A nanobody against a peptidase M24 domain-containing protein

The target was a peptidase M24 domain-containing protein from Pseudomonadota, possibly a single domain of it: MKGRRGPDMAACAAAAKTLFDRVEAHWRDTRCSGVALYDFAHAEAKALGWQLNLDIKGHRVSDFPHAIYRAGDLGDYLERPNGGLWILEIQIAHPHKPYGAFYEDLLV

The starting binder was a nanobody of 120 residues: QVQLVESGGGLVQAGGSLRLSCAASGSVFNITFLGWYRQAPGKQREVVATSKSTGSIYYADSVKGRFTISRDNDKNTVDLQMNNLKPEDTADYYCRAILKRSRHNYYDYWGQGTQVTVSS

Predicted structure:
């Protein structure tokens, strides 16, 4: 039965949520750019013993039906990302084993 | 489509209390975020309090300790209990809901607002 994660995979999932919370707090507390935010996420993931996927860098909340302009990834954004407009994405993996976790939510 | 309907606004004396309510109706699915925002005349709209489906709650510094957000996932409502109101809390208050269809497809809805006036 493939429905339950082992302890290592559960720890990875918990770490993804923890990392998300720390990165969101950093954004709120420091008012940094999107680029700096993902630099922080990268360093924090390493400190927790996990490897951040640097290709998963967040995105805008869809502004249907009036989305005229693509803003690019949150992690490439050179200014302070405004709250309520962006999805913060955190994908981590074990540095040596083939498992990971993904967490995303609205940056507020 | 989803409709958000705010209620509970009105005129109240400084130091008083009001409870705002917002009900989401229509094709409601997978609400990931419910929140309260406000806009005073001549100012930009600002976040007041938010509630994510994960249970995470945020308050603006100006309202911490005085306002309490609560949500009822069964009724798709979010309330804002506002205590010890100050003239500075005078504003139009707006409910916001974000629904997640998929990783790249979120829907963002706003209510029409309810006015709160706090008199001296």
């Amino acid at each position: 039965m493939k429905g339950r994660r082992g302890p290592d995979m559960a720890a990875c999932a918990a770490a993804a949520k923890t990392l998300f919370d720390r990165v969101e707090a950093h954004w709120r507390d420091t008012r940094c750019s999107g680029v700096a935010l993902y630099d922080f996420a990268h360093a924090e993931a390493k400190a927790l013993g996990w490897q951040l996927n640097l290709d998963i860098k967040g995105h805008r909340v869809s502004d249907f039906p009036h989305a005229i302009y693509r803003a690019g990834d949150l992690g490439d954004y050179l200014e302070r990302p405004n709250g309520g407009l962006w999805i913060l994405e955190i994908q981590i993996a074990h540095p040596h084993k083939p498992y990971g976790a993904f967490y995303e939510d609205l940056l507020v | 489509q989803v409709q958000l309907v705010e209620s509970g606004g009105g005129l109240v004396q400084a130091g008083g209390s009001l409870r705002l309510s917002c009900a989401a109706s229509g094709s409601v699915f997978n609400i990931t975020f419910l929140g309260w925002y406000r806009q005073a005349p001549g100012k930009q709209r600002e976040v007041v309090a938010t509630s994510k489906s994960t249970g995470s709650i945020y308050y603006a510094d100006s309202v911490k300790g005085r306002f309490t957000i609560s949500r009822d996932n069964d009724k798709n409502t979010v309330d804002l209990q506002m205590n010890n109101l100050k003239p500075e809390d005078t504003a139009d208050y707006y409910c916001r809901a974000i629904l997640k269809r998929s990783r790249h497809n979120y829907y963002d809805y706003w209510g029409q607002g309810t006015q709160v006036t706090v008199s001296s």

The site centred on the target's final stretch, F102 to V108, where hydrophobic and acidic side chains mingle. Around it lay a helical face bearing K17, D21, E24 and R28, loop residues I56, H59, V61 and G84, and strand residues I87 and E89. Numbering runs sequentially along each chain and follows no antibody scheme. Every structure here, and every gain, loss or tie, was computed rather than measured.

The first design carried T32K in CDR1, where the threonine only grazed the target's D105. Per the model, the replacement probably lowered affinity greatly, and it was discarded. No reliable pose emerged. A lysine might have been expected to pair with the aspartate, but there may have been too little room for its long side chain.

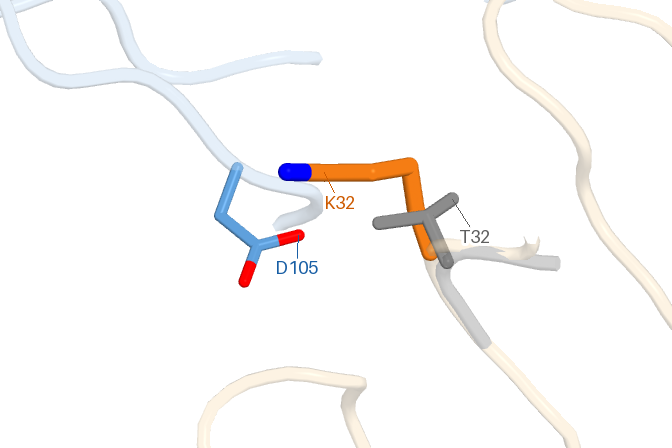
T32K beside the target's D105, with the old side chain in gray, the new one in orange and target residues in blue. Dashes in these pictures mark polar contacts in a single prediction; the discussion ignores those that don't recur across predictions.

F33Y added a hydroxyl to the neighbouring ring, which rested on the target's L106 and V108. Introduced into the binder, it compromised predicted affinity and was set aside. The complex could not be modelled with confidence, though a polar group would plausibly be unwelcome against these aliphatic residues.

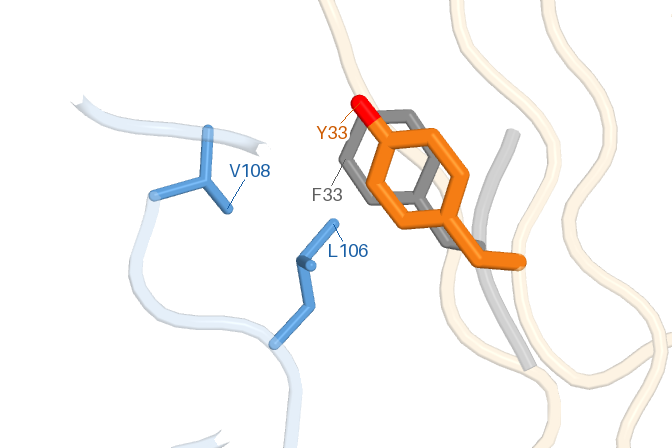
F33Y with the target's L106 and V108.

R96Q, at the base of CDR3, replaced an arginine that hydrogen-bonded to the backbone of the target's G84. Under this variant, interaction was predicted to be strongly disfavoured, and the arginine stayed. Again the pose was uncertain. Glutamine is shorter and uncharged, and probably could not offer the backbone an equivalent donor.

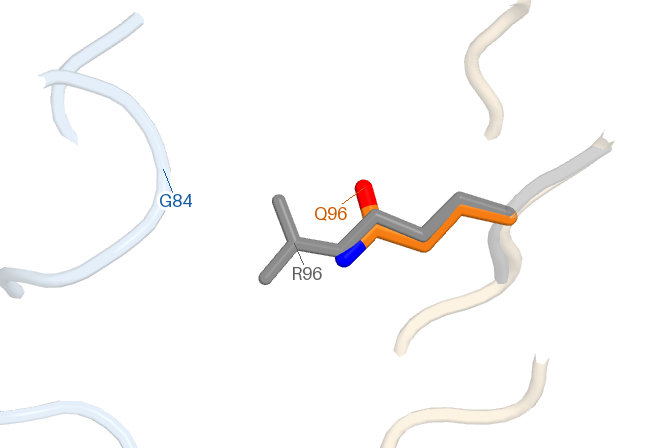
R96Q, laid onto the earlier design's pose, with the target's G84.

Y58H changed a CDR2 tyrosine that lay against the target's R28. With this replacement, the binder ended up binding better in the model, and the design became the running best. The histidine kept the packing and added a hydrogen bond to R28. An unprotonated ring nitrogen can accept a bond from arginine, which may explain the advantage.

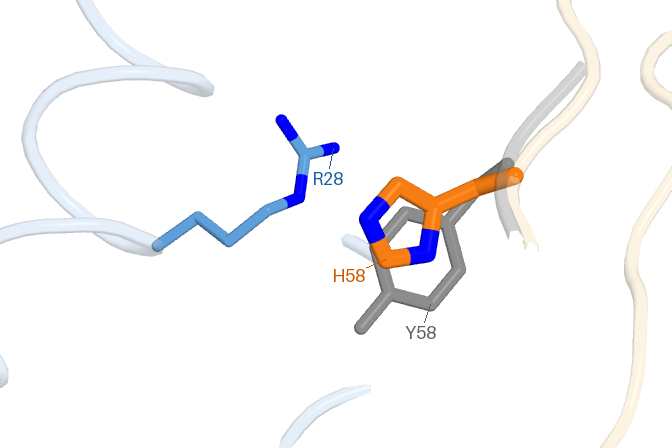
Y58H with the target's R28.

Y106N shortened a CDR3 residue that pressed on the target's H59 and I87 and hydrogen-bonded to its E104. By the model's estimate it raised affinity, and it joined Y58H in the running best. The asparagine retained only the contact with I87, and the binder's I98 and R103 lost some packing. In CDR2, however, S53 gained hydrogen bonds to the target's Y103 and D105, and T54 reached the target's K17. Removing the large ring may have let the nanobody settle more closely on that side.

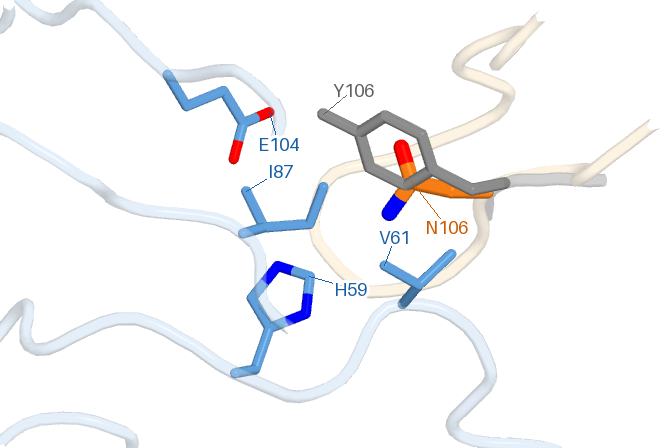
Y106N with the target's H59, V61, I87 and E104.

T32Y put an aromatic ring in place of the threonine at the edge of the target's D105. Computed affinity was severely compromised, and the design was dropped. The tyrosine lay against the target's E104 and D105 and hydrogen-bonded to their backbone, but the recently gained contacts of the binder's S53 and T54 disappeared. A bulky residue here seemed to make its own contacts at the expense of CDR2.

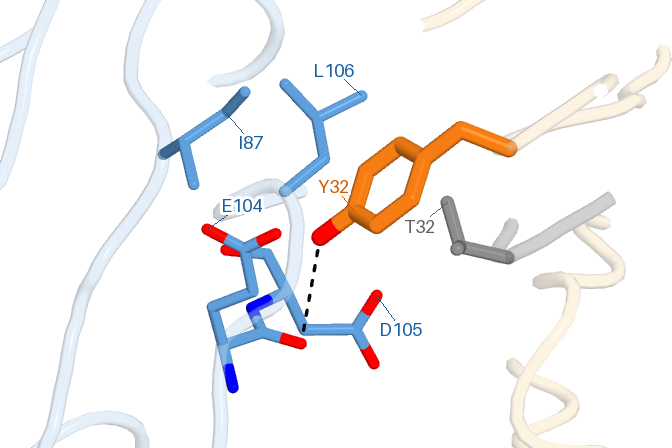
T32Y with the target's I87, E104, D105 and L106.

The next design combined S53M/T54L/R96A. The serine had bonded to the target's Y103 and D105, the threonine had touched its K17 and Y103, and the arginine had held its G84 backbone. Interaction was predicted to be heavily disfavoured, and none of the three was kept. The pose shifted: M53 lay on the target's E104 and D105, L54 kept only Y103, and A96 had no lasting partner. The binder's Y37 took over at G84, while its F33 left the target's V108 and its H58 ceased to pack on R28. The blame could not be divided, although the loss at position 96 agreed with R96Q.

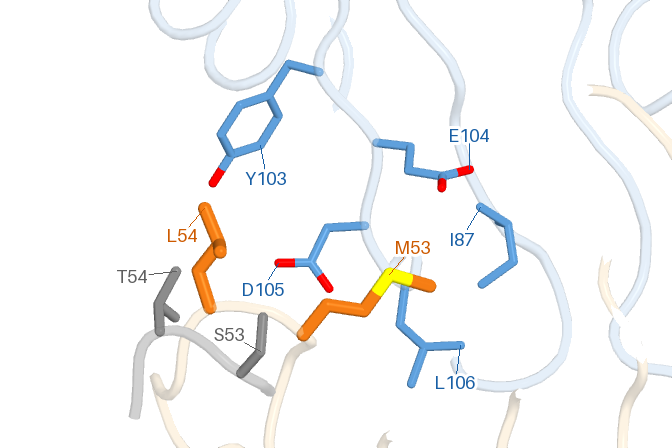
S53M/T54L, with the old binder laid onto the new pose, beside the target's I87, Y103, E104, D105 and L106.

D108Y replaced a CDR3 aspartate that leaned on the target's V61. The binder ended up binding far worse in the prediction, so the aspartate remained. With no dependable pose, the cause was unclear; the ring may have been too large, or the charge may have mattered.

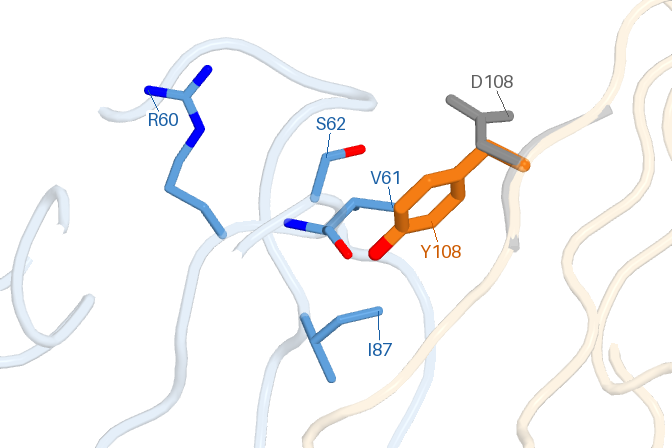
D108Y, laid onto the earlier design's pose, with the target's R60, V61, S62 and I87.

I98F enlarged a CDR3 side chain that only brushed the target's V61 and L106. According to the model it probably lowered affinity, and it was not adopted. The ring reached the target's V61, I87 and L106, and some contacts formed elsewhere. Yet the binder's N106 lost the target's I87, and S53 lost its backbone bond to D105. Filling this hydrophobic space apparently displaced useful neighbours.

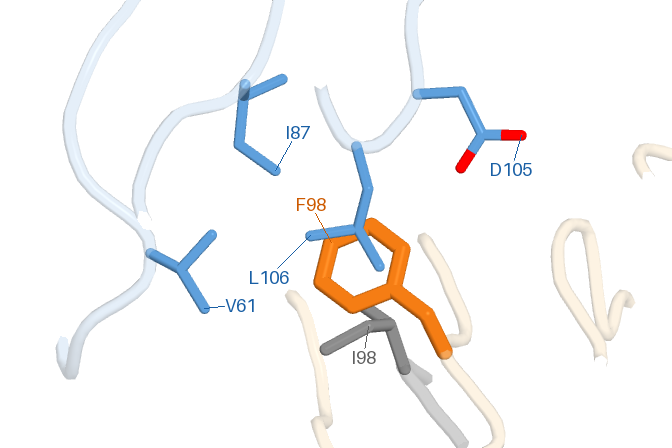
I98F with the target's V61, I87, D105 and L106.

F33Y was then tried in the Y58H/Y106N background, where the phenylalanine still covered the target's L106 and V108. Predicted affinity was again compromised, and the running best stood. This time a pose was available: tyrosine kept both contacts, and the binder's I98 moved onto the target's L106. The contacts did not explain the loss, but the hydroxyl gained no bond to repay any cost of removing it from water.

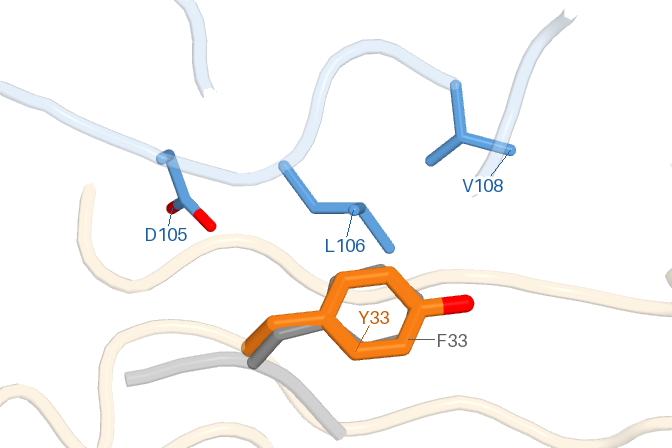
F33Y with the target's D105, L106 and V108.

F33L/I98L/D108N altered the ring on the target's L106 and V108, the isoleucine near its V61 and L106, and the aspartate on V61. Under this variant, modelled interaction was strongly disfavoured, and the design was discarded. L33 scarcely reached its partners, whereas L98 met the target's V61 and L106, and N108 hydrogen-bonded to its S62 and D63. As with T32Y, the binder's S53 lost its bonds and T54 left the target's K17. The thinner hydrophobic contact and the loosened CDR2 were both plausible causes, and no single replacement could be held responsible.

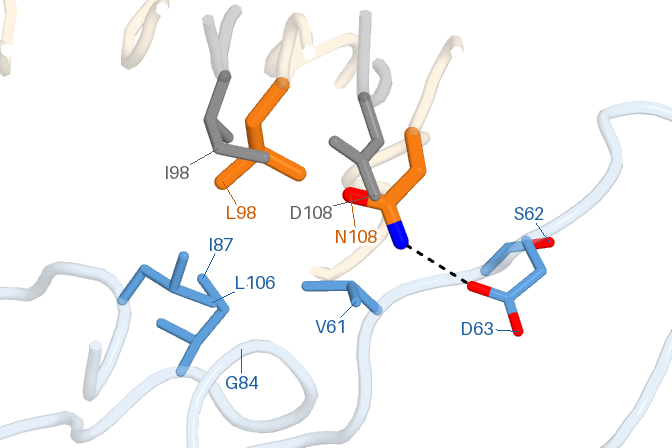
I98L/D108N with the target's V61, S62, D63, G84, I87 and L106.

T54S removed a methyl group from the threonine that touched the target's K17 and Y103. The binder was expected to bind about as well as before, and the running best kept threonine. Serine gave up K17 but stayed against Y103 and hydrogen-bonded to it, apparently an even exchange.

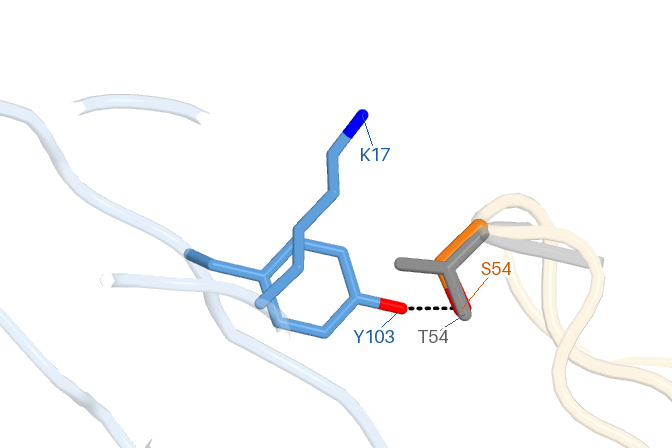
T54S with the target's K17 and Y103.

S53G removed the side chain of a serine that bonded to the target's Y103 and, through its backbone, to D105. Per the model it probably boosted affinity, and it was carried forward. Glycine made backbone hydrogen bonds to both residues. The binder's T54 took over a bond to the target's D21 from S56, and R96 gained packing on the target's L106, although K100 lost its salt bridge to E104. Glycine's small size and conformational freedom probably let the loop lie closer to the target strand.

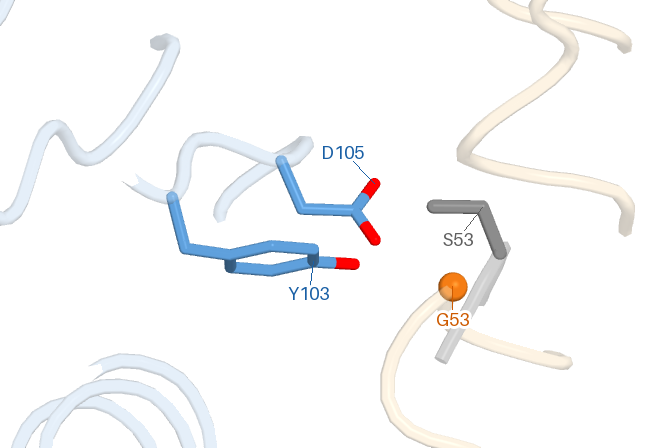
S53G with the target's Y103 and D105.

S56G made the same replacement further along CDR2, at a serine now in only slight contact with the target's D21. It gave a sharply compromised computed affinity and was rejected. G56 made no persistent contact. The binder's K52 lost a bond to the target's V108 backbone, G53 lost its bond to Y103, and T54 left K17. Despite new contacts by T54 and K100, the loop seemed less well seated, suggesting that the serine helped maintain its shape.

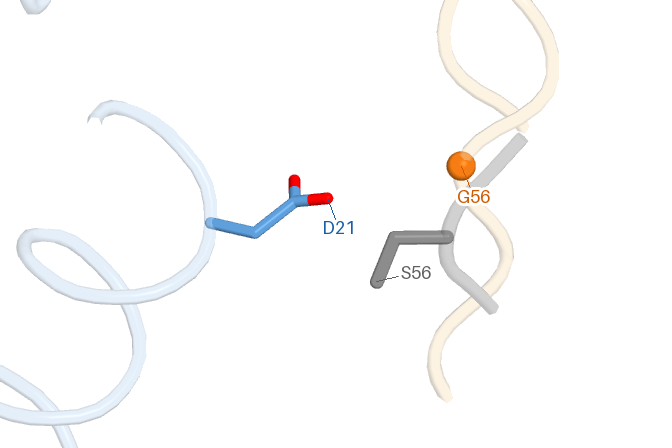
S56G with the target's D21.

R103I replaced a CDR3 arginine that lay on the target's I56 and, in the starting design, had formed a salt bridge with its E89. Interaction was predicted to be greatly disfavoured, and arginine was retained. Isoleucine lost I56 and merely skimmed the target's E104. New polar contacts from the binder's K100 and N106 did not compensate. The position probably needed arginine's reach, and perhaps its charge near E89.

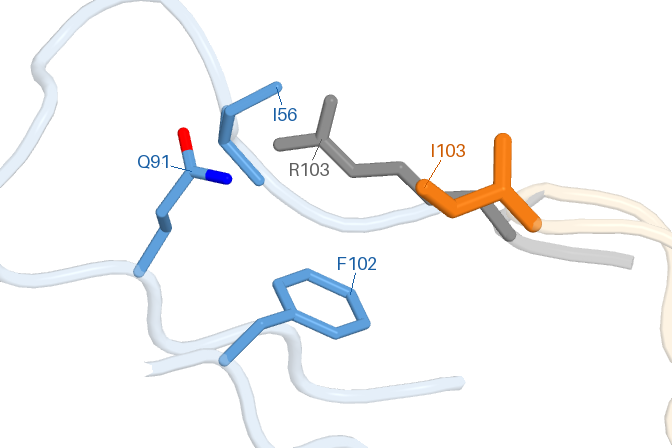
R103I with the target's I56, Q91 and F102.

T32H changed the threonine that now lightly touched the target's E104 and D105. In the model the binder ended up binding much worse, and the design was set aside. No trustworthy pose was found. Lysine, tyrosine and histidine differ in chemistry but are all larger than threonine, so crowding was the simplest shared explanation.

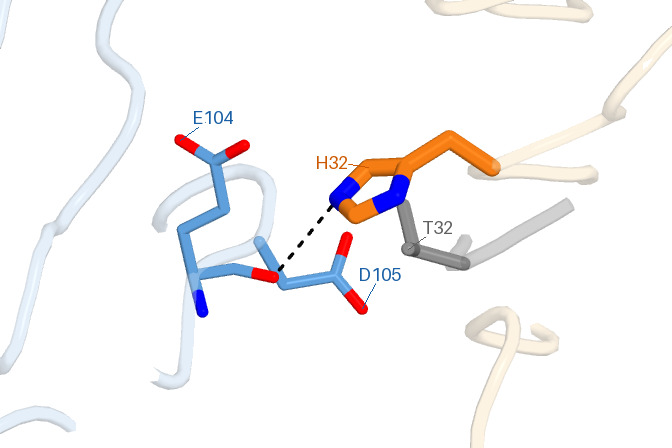
T32H with the target's E104 and D105.

L34M/H104K/Y107K changed a CDR3 histidine on the fringe of the target's H59 and E89, along with two residues that had no steady contact with the target. By the model's estimate the combination raised affinity, and it became the running best. K104 lay against the target's H59, while M34 and K107 stayed out of contact. The added positive charge may have suited the acidic site, or the loops may have been better supported, but no replacement was tested alone.

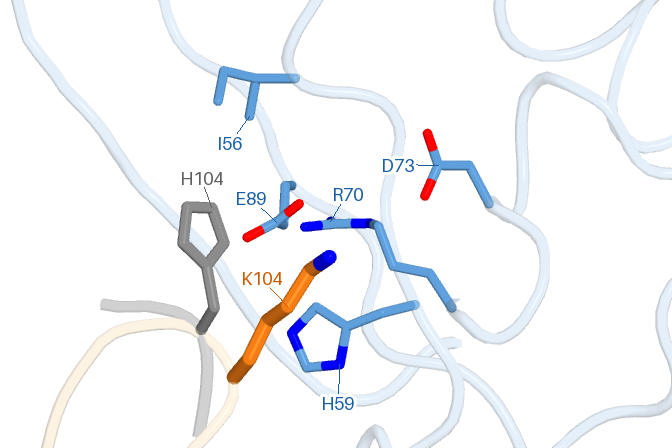
H104K with the target's I56, H59, R70, D73 and E89.

That design was the best overall. It carried L34M/S53G/Y58H/H104K/Y106N/Y107K, had a confidently modelled interface, and was predicted to bind far better than the starting nanobody: QVQLVESGGGLVQAGGSLRLSCAASGSVFNITFMGWYRQAPGKQREVVATSKGTGSIHYADSVKGRFTISRDNDKNTVDLQMNNLKPEDTADYYCRAILKRSRKNNKDYWGQGTQVTVSS

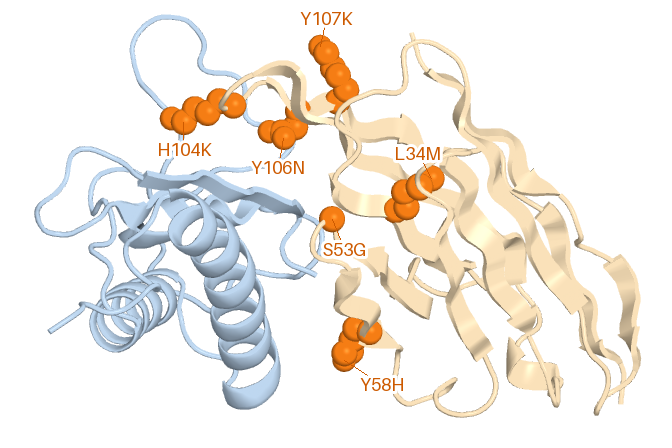
The final complex, with the target in pale blue, the binder in pale orange and the side chains that differ from the start as orange spheres.

The predictions favoured a binder that covered the target's L106 and V108 with nonpolar side chains. Phenylalanine was preferred to tyrosine at position 33, supported by V47, T50 and I98. They also favoured a CDR2 held close to the target's Y103 and D105, with glycine at 53, threonine or serine at 54 and serine at 56. The binder's K52, never varied, paired with the target's E24 and bonded to the backbone of its L106 and V108, while histidine at 58 suited the target's R28.

In CDR3, the predictions favoured arginine at 96 for the target's G84 backbone and at 103 for its I56 and E89. They preferred a compact asparagine at 106, which in the final model met the target's I87 and E104, and aspartate over tyrosine at 108 beside the target's V61. Lysine at 104 was supported only as part of a combination. The changes to avoid were added bulk at 32, 98 or 108, loss of either arginine, and anything that loosened CDR2, since new contacts elsewhere often failed to repay that loss in the model.